User: The target is a putative secreted protein from Ixodes ricinus.

Target sequence: MARFIRVVLVILLAYQYADVVNGAADENSLPEFVKNKRDLFGKLKEICYKEYNTRVVASPDLRNCRVTCATGLFHGLFGSGSTVSLKSHEPCDNDAYCDKGQCVYFA

Starting nanobody, numbered sequentially: QVQLQESGGGLVQPGGSLRLSCAASGDVDSIYSMGWYRQSPGKQRELVATIRRGYPPAHVYSVKGRFTISRENAKNAWYLQMNSLKPEDTGVYYCHAEASETDESWGQGTQVTVSS

Here is the predicted structure of the unmutated complex.
């Protein structure tokens, strides 16, 4: 009984650890067209914090003016994530920005 | 408040052109953003083109190179020149203005039909 519980706990901890290590984005996840990756990634973290009370960004999807925030138990360990539309002129492509959740091109 | 009136919609053949006009009245000096949206049958209303204070005119990818938004400041009007029209451009086109981040106005819409 006790050995089975210890094995389950180790598996749960390993599962949690692997998901956190493999699932979170950082500023280097941003595309080359982003001029200041640190500033934009900081903004994405604040968006996720405001909307879902998490500073862990699961994935940016700038081309579609979206960011997925790691939500739920252990920052999305069990496969959950919540998407926010980017509406505040975030870069979404070369010569393009997000307007009301859509990528618009000015060249 | 800002009042908007569209004109220029109609029926055209594929490859044809239309020019939509939006006339603004009321508190027009407060307008921060102006643009065009469209709603195709069975779909949600979507942005087509916009002119926002501090930014150049901009268009969604699907109409880039075919549609051009422009503004005529002296007449408090903006336009959507639509060239090389396709059947998928069919829908109701709305002009849109924002006087602040939370204060927006819509026209009543003008039908554009591109029929092969």
């Amino acid at each position: 009984m006790a050995r089975f519980i210890r094995v389950v706990l180790v598996i749960l901890l390993a599962y949690q650890y692997a998901d956190v290590v493999n699932g979170a984005a950082d500023e280097n996840s941003l595309p080359e067209f982003v001029k200041n990756k640190r500033d934009l990634f900081g903004k994405l973290k604040e968006i996720c914090y405001k909307e879902y009370n998490t500073r862990v960004v699961a994935s940016p999807d700038l081309r579609n003016c979206r960011v997925t925030c790691a939500t739920g138990l252990f920052h999305g360990l069990f496969g959950s994530g919540s998407t926010v539309s980017l509406k505040s002129h975030e870069p979404c492509d070369n010569d393009a920005y997000c307007d009301k959740g859509q990528c618009v091109y000015f060249a | 408040q800002v009042q908007l009136q569209e004109s220029g919609g109609g029926l055209v053949q594929p490859g044809g052109s239309l020019r939509l006009s939006c006339a603004a009245s009321g508190d027009v000096d407060s307008i921060y953003s102006m643009g065009w949206y469209r709603q195709s049958p069975g779909k949600q209303r979507e942005l087509v083109a916009t002119i926002r204070r501090g930014y150049p005119p901009a268009h969604v990818y699907s109409v880039k190179g075919r549609f051009t938004i422009s503004r005529e400041n002296a007449k408090n009007a903006w336009y959507l020149q639509m060239n090389s029209l396709k059947p998928e451009d069919t829908g109701v086109y709305y002009c849109h203005a924002e006087a602040s981040e939370t204060d927006e106005s819509w026209g009543q819409g003008t039908q554009v039909t591109v029929s092969s």

Advisor: All structures and binding effects here are computed, and none has been tested experimentally.

User: What do Ala58Leu, His59Met and Glu104Trp do to the nanobody?

Advisor: They are predicted to diminish binding greatly. Originally, Ala58 rests against target Tyr97, Val104 and Phe106, His59 shares a backbone hydrogen bond with target Tyr105, and Glu104 forms a salt bridge with target Lys100. The variant cannot be placed reliably, and no single substitution can be blamed.

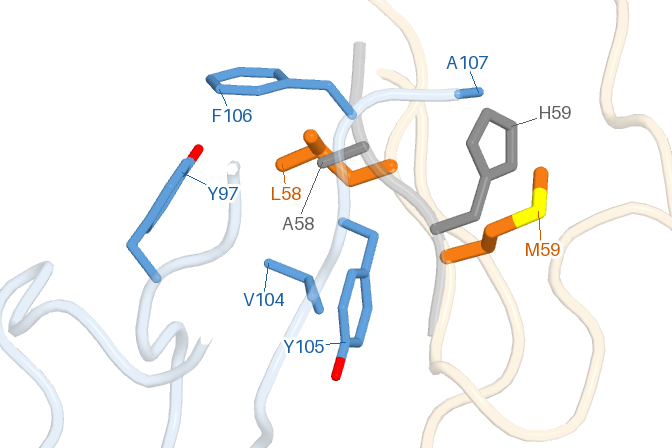
Ala58Leu and His59Met (old side chains gray, new orange) are shown with target Tyr97, Val104, Tyr105 and Phe106 (blue). Each close-up shows one of several predicted models, with close polar atoms joined by dashes; the description keeps to bonds found in a majority of the models.

User: What about Pro56Ser, in CDR2?

Advisor: The modelled interaction gets weaker. Proline lies against target Phe106, whereas serine only grazes that ring and target Tyr97, suggesting that nonpolar contact is lost without compensation.

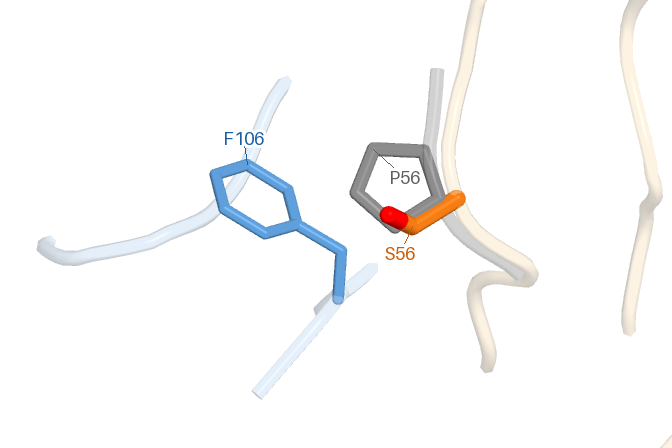
Pro56Ser is shown beside target Phe106.

User: And Arg52Phe, Tyr55Val and Pro57Ala together?

Advisor: This design is predicted to bind far worse. In the baseline, Arg52 hydrogen-bonds to target His89 and pairs with Asp99, Tyr55 contacts target His89 and Tyr97, and Pro57 makes little contact. Phenylalanine cannot replace arginine's polar bonds, which may contribute, but the new arrangement is uncertain.

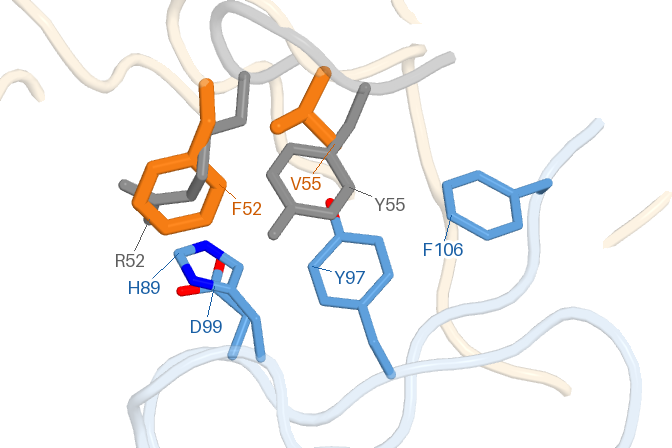
Arg52Phe and Tyr55Val appear with target His89, Tyr97, Asp99 and Phe106.

User: How does Ala58Tyr fare?

Advisor: The modelled interaction gets much weaker, and no dependable binding position emerges. Alanine's methyl group sits among target Tyr97, Val104 and Phe106, where a large ring probably lacks room.

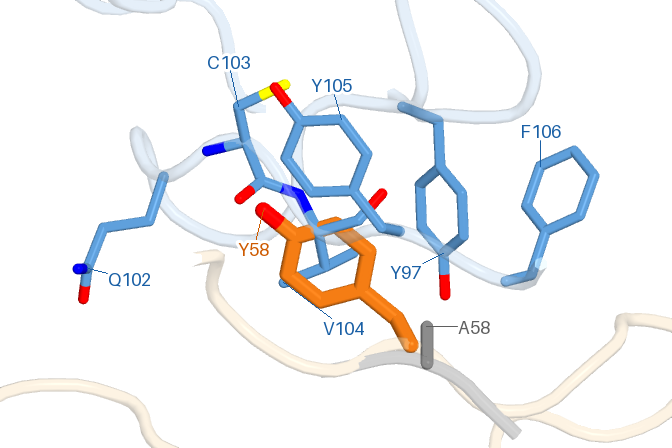
Ala58Tyr is overlaid on the earlier design's pose, near target Tyr97, Val104 and Phe106.

User: What happens with Pro56Gly?

Advisor: It is predicted to boost binding, and becomes the baseline. Glycine gives up proline's contact with target Phe106, but binder Tyr55 now reaches that ring. Glycine's backbone freedom may let the loop settle its aromatic neighbour more snugly.

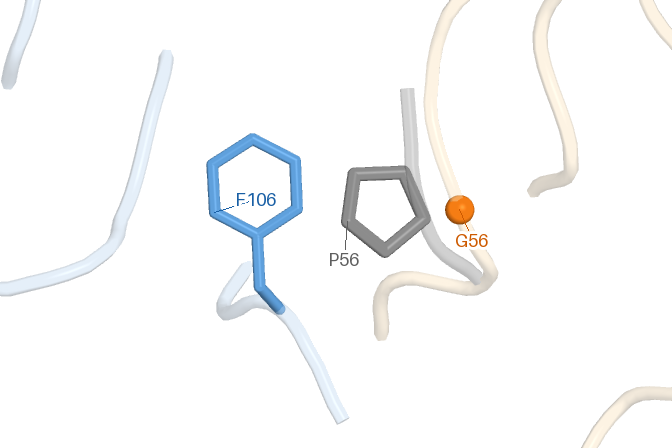
Pro56Gly is shown with target Phe106.

User: From there, what does Gly56Glu do?

Advisor: The design is predicted to bind worse. Glutamate only brushes target Tyr97, and binder Tyr55 loses its contact with target Phe106, consistent with glycine helping through loop shape.

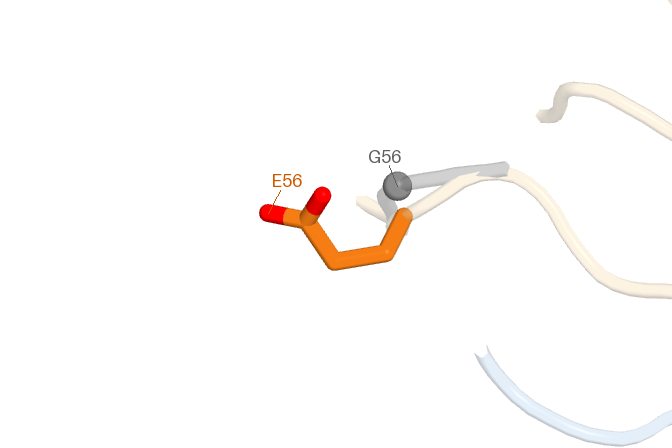
Gly56Glu is shown with no target residue close enough to draw.

User: How about Arg52Lys with His96Lys and Glu98Asp in CDR3?

Advisor: Together they are predicted to diminish binding. Lys52 keeps arginine's bonds to target His89 and Asp99 but loses the packing against His89. Asp98 still pairs with target Lys100, though binder Glu104 no longer does, and binder Leu47 leaves target Val104. Where His96 hardly met target Lys100, Lys96 brings a like charge close, so repulsion may contribute.

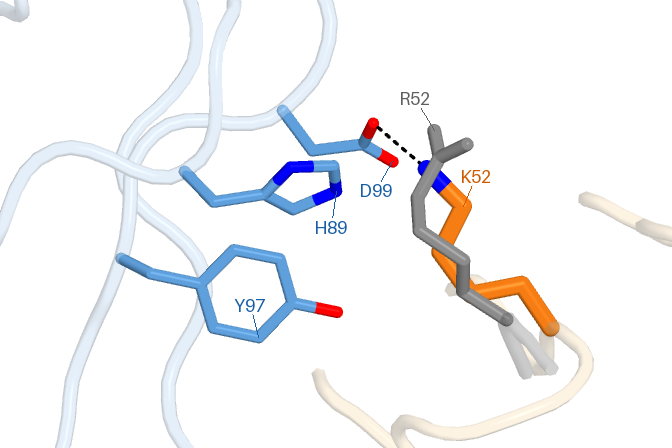
Arg52Lys appears with target His89, Tyr97 and Asp99.

User: What comes of Thr50Leu, Gly56Asn and Glu104Leu?

Advisor: The modelled interaction gets far weaker, leaving the new contacts unclear. Baseline Thr50, in CDR2, only skims target Tyr97, Asp99 and Val104. Added bulk there, the loss of glycine and removal of a salt bridge to target Lys100 are all plausible causes.

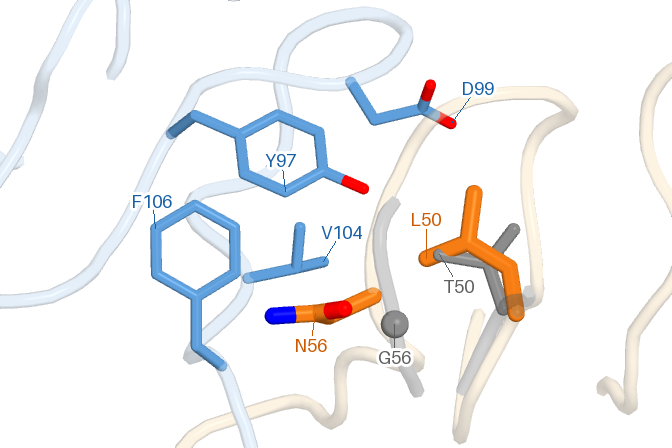
Thr50Leu and Gly56Asn are shown with target Tyr97, Asp99, Val104 and Phe106.

User: And Thr50Trp, Tyr55Phe and Gly56Ser?

Advisor: This combination is predicted to bind much worse, with no trustworthy placement. Phenylalanine could preserve tyrosine's ring contacts, while tryptophan may crowd the interface and serine may restrict the loop, but their effects cannot be separated.

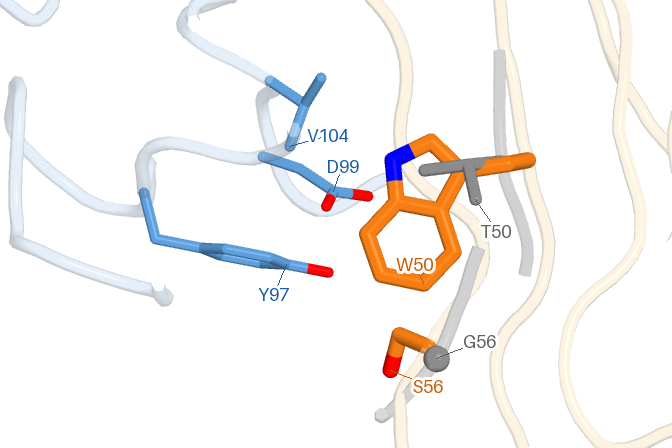
Thr50Trp and Gly56Ser appear with target Tyr97, Asp99 and Val104.

User: What about Arg52Lys, Tyr55Leu and Gly56Phe?

Advisor: The modelled interaction gets weaker. Lys52 retains the salt bridge to target Asp99 but lets go of His89. Leu55 holds none of tyrosine's contacts with target His89, Tyr97 and Phe106, and Phe56 finds no lasting partner. Binder Glu104 also loses its pairing with target Lys100.

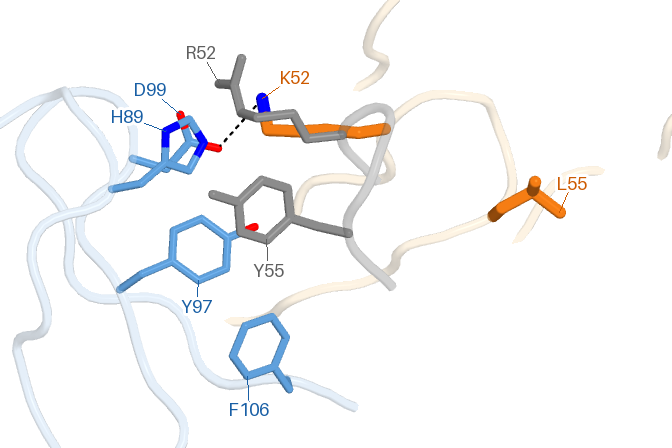
Arg52Lys and Tyr55Leu are shown with target His89, Tyr97, Asp99 and Phe106.

User: How do Arg52Asn, Gly56Leu and Ala58Leu fare?

Advisor: They are predicted to diminish binding sharply, and the complex is poorly defined. Asparagine lacks the charge that pairs with target Asp99, Leu56 may constrain the loop, and Leu58 may crowd target Tyr97 and Val104.

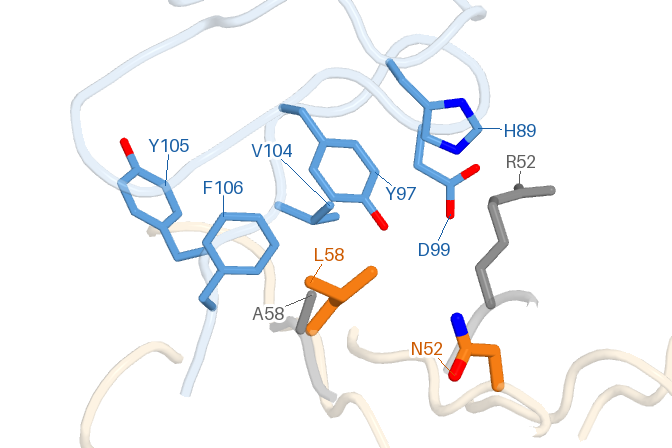
Ala58Leu and Arg52Asn appear with target His89, Tyr97, Asp99 and Val104.

User: What does Pro57Thr do alone?

Advisor: The design is predicted to bind far worse and has no reliable placement. In this baseline, Pro57 shares a backbone hydrogen bond with target Ala107. Threonine could form that bond too, so proline's rigidity may be what aligns the backbone.

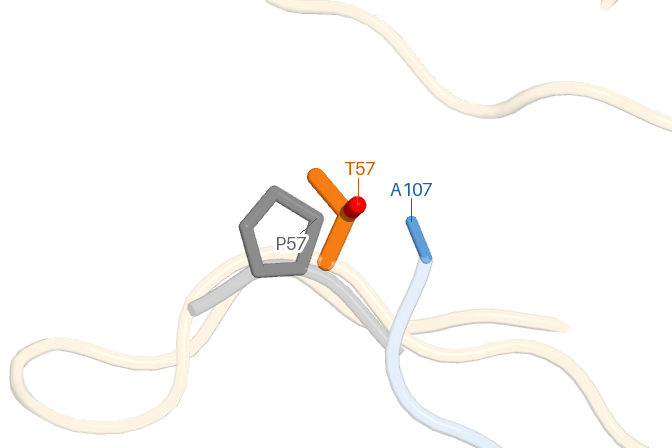
Pro57Thr is shown beside target Ala107.

User: And Tyr32Asn and Ser33Ala in CDR1, with Tyr55Phe?

Advisor: The modelled interaction gets stronger, and all three join Gly56 in the baseline. Binder positions 32 and 33 make no persistent target contact before or after. Phe55 meets target His89, Tyr97 and Phe106 as tyrosine did, so the hydroxyl seems dispensable. These contacts do not explain the gain or show which substitution supplies it.

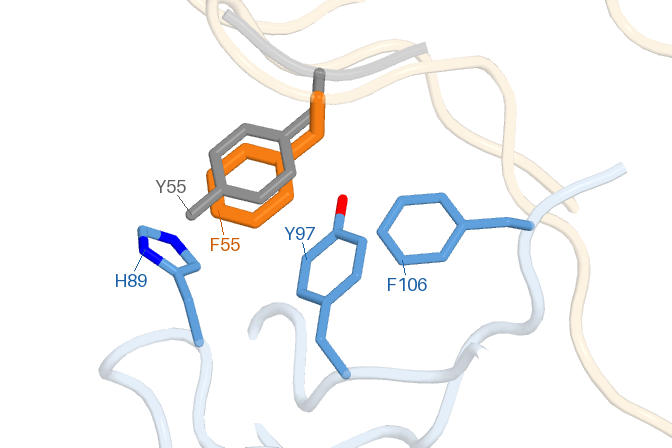
Tyr55Phe appears with target His89, Tyr97 and Phe106.

User: What happens with Ala58Phe?

Advisor: It is predicted to diminish binding greatly, with no clear bound arrangement. Alanine now nestles against target Val104 and Phe106. Phenylalanine fares like tyrosine here, pointing to size rather than polarity as the problem.

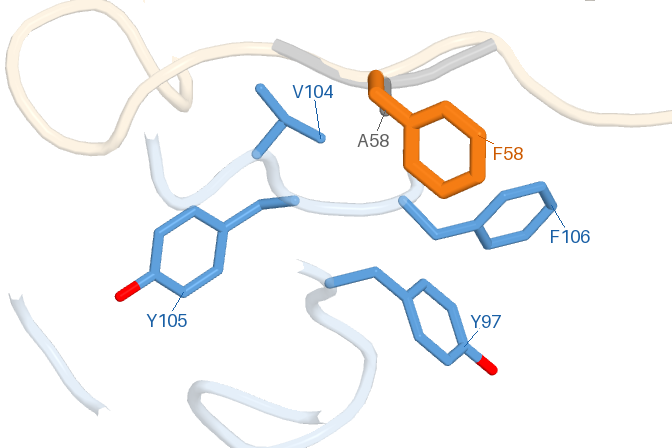
Ala58Phe is shown with target Tyr97, Val104, Tyr105 and Phe106.

User: How about Ala58Ile, Glu98Pro and Glu104Lys?

Advisor: This design is predicted to bind much worse. Its contacts are uncertain, but it removes both glutamates that pair with target Lys100, introduces a potentially repulsive charge and enlarges binder position 58.

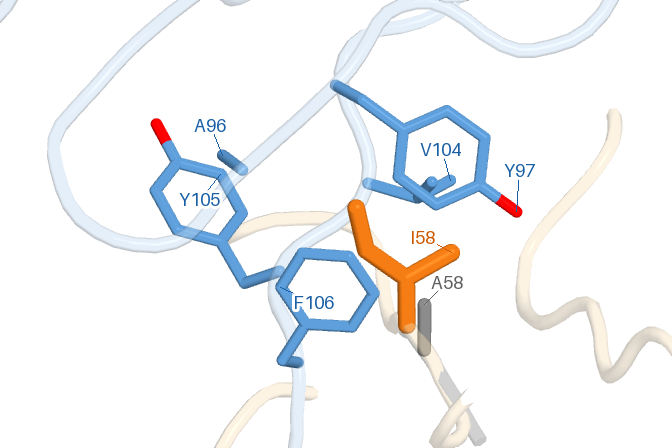
Ala58Ile is laid onto the earlier design's pose, near target Tyr97, Val104 and Phe106.

User: And Thr50Ile, Pro57Tyr and Glu98Arg?

Advisor: The modelled interaction gets far weaker, without a convincing placement. Replacing Pro57 may disturb the backbone bond to target Ala107, Arg98 reverses a charge that paired with target Lys100, and Ile50 adds bulk where threonine made little contact. Any could contribute.

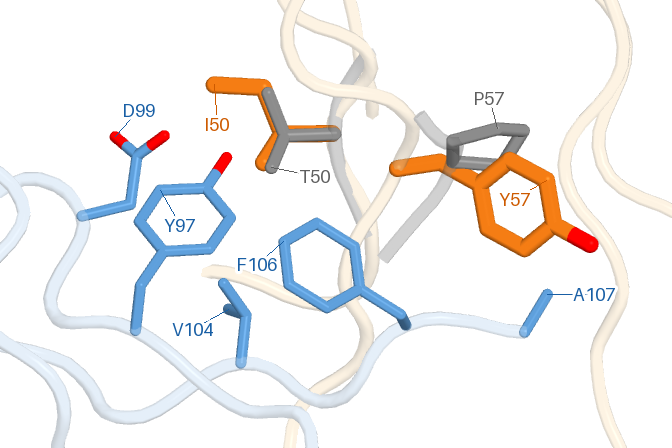
Pro57Tyr and Thr50Ile are overlaid on the earlier design's pose, with target Tyr97, Asp99, Phe106 and Ala107.

User: What does Thr50Arg do?

Advisor: It is predicted to diminish binding. Unlike threonine, arginine presses against target Asp99 and forms a salt bridge with it. However, binder Arg52 loses its hydrogen bond to target His89, and binder Leu47 and Ala58 lose contact with target Val104 and Phe106, respectively. The new pairing apparently costs more than it adds.

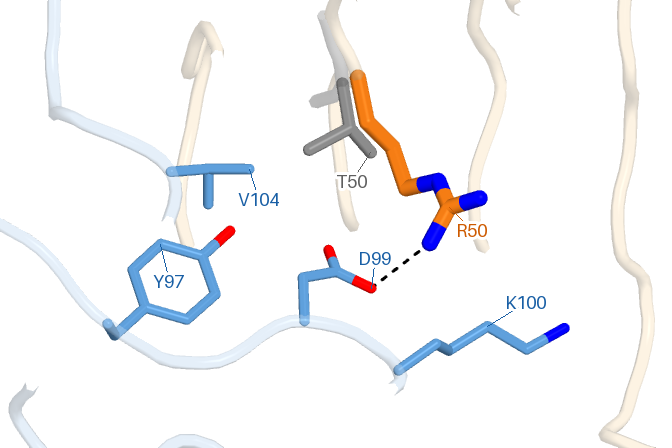
Thr50Arg appears with target Tyr97, Asp99, Lys100 and Val104.

User: What about Glu98Asp alone?

Advisor: Predicted binding is essentially unchanged, so the baseline keeps Glu98. The shorter acid preserves the salt bridge to target Lys100, while binder Arg52 now sits near that like charge. This suggests Glu98Asp was not the main burden in the earlier combination.

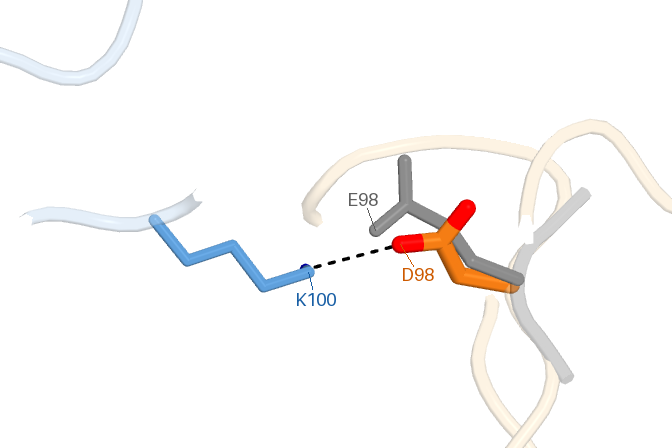
Glu98Asp is shown beside target Lys100.

User: Which design is best overall?

Advisor: The one carrying Tyr32Asn, Ser33Ala, Tyr55Phe and Pro56Gly is predicted to bind far better than the start, with moderate confidence in its modelled interface.

Its sequence: QVQLQESGGGLVQPGGSLRLSCAASGDVDSINAMGWYRQSPGKQRELVATIRRGFGPAHVYSVKGRFTISRENAKNAWYLQMNSLKPEDTGVYYCHAEASETDESWGQGTQVTVSS

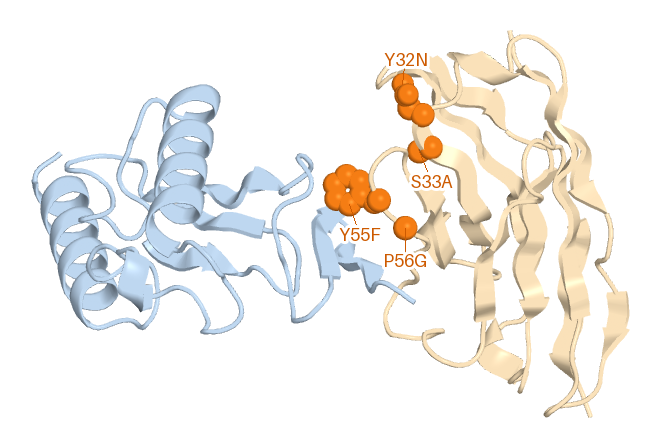
The whole final complex shows the target in pale blue, the binder in pale orange and the substituted side chains as orange spheres.

User: What does this target want from a binder?

Advisor: The predictions favor a closely fitted CDR2: an aromatic ring at 55 against target His89, Tyr97 and Phe106, flexible glycine at 56, proline at 57 and small alanine at 58. Binder Pro57 and His59 make backbone hydrogen bonds to target Ala107 and Tyr105. From the framework, Leu47 lies against target Asp99, Gln102 and Val104, while Tyr61 and Lys64 meet target Tyr105.

They also favor complementary charges, with Arg52 engaging target His89 and Asp99, and acids at binder positions 98 and 104 pairing with target Lys100. Either acid serves at 98. They argue against bulk at 58, replacing Gly56 or Pro57, and arginine at 50. Other large residues at 50 and added positive charge near target Lys100 also look unfavorable, though that evidence comes only from combined substitutions.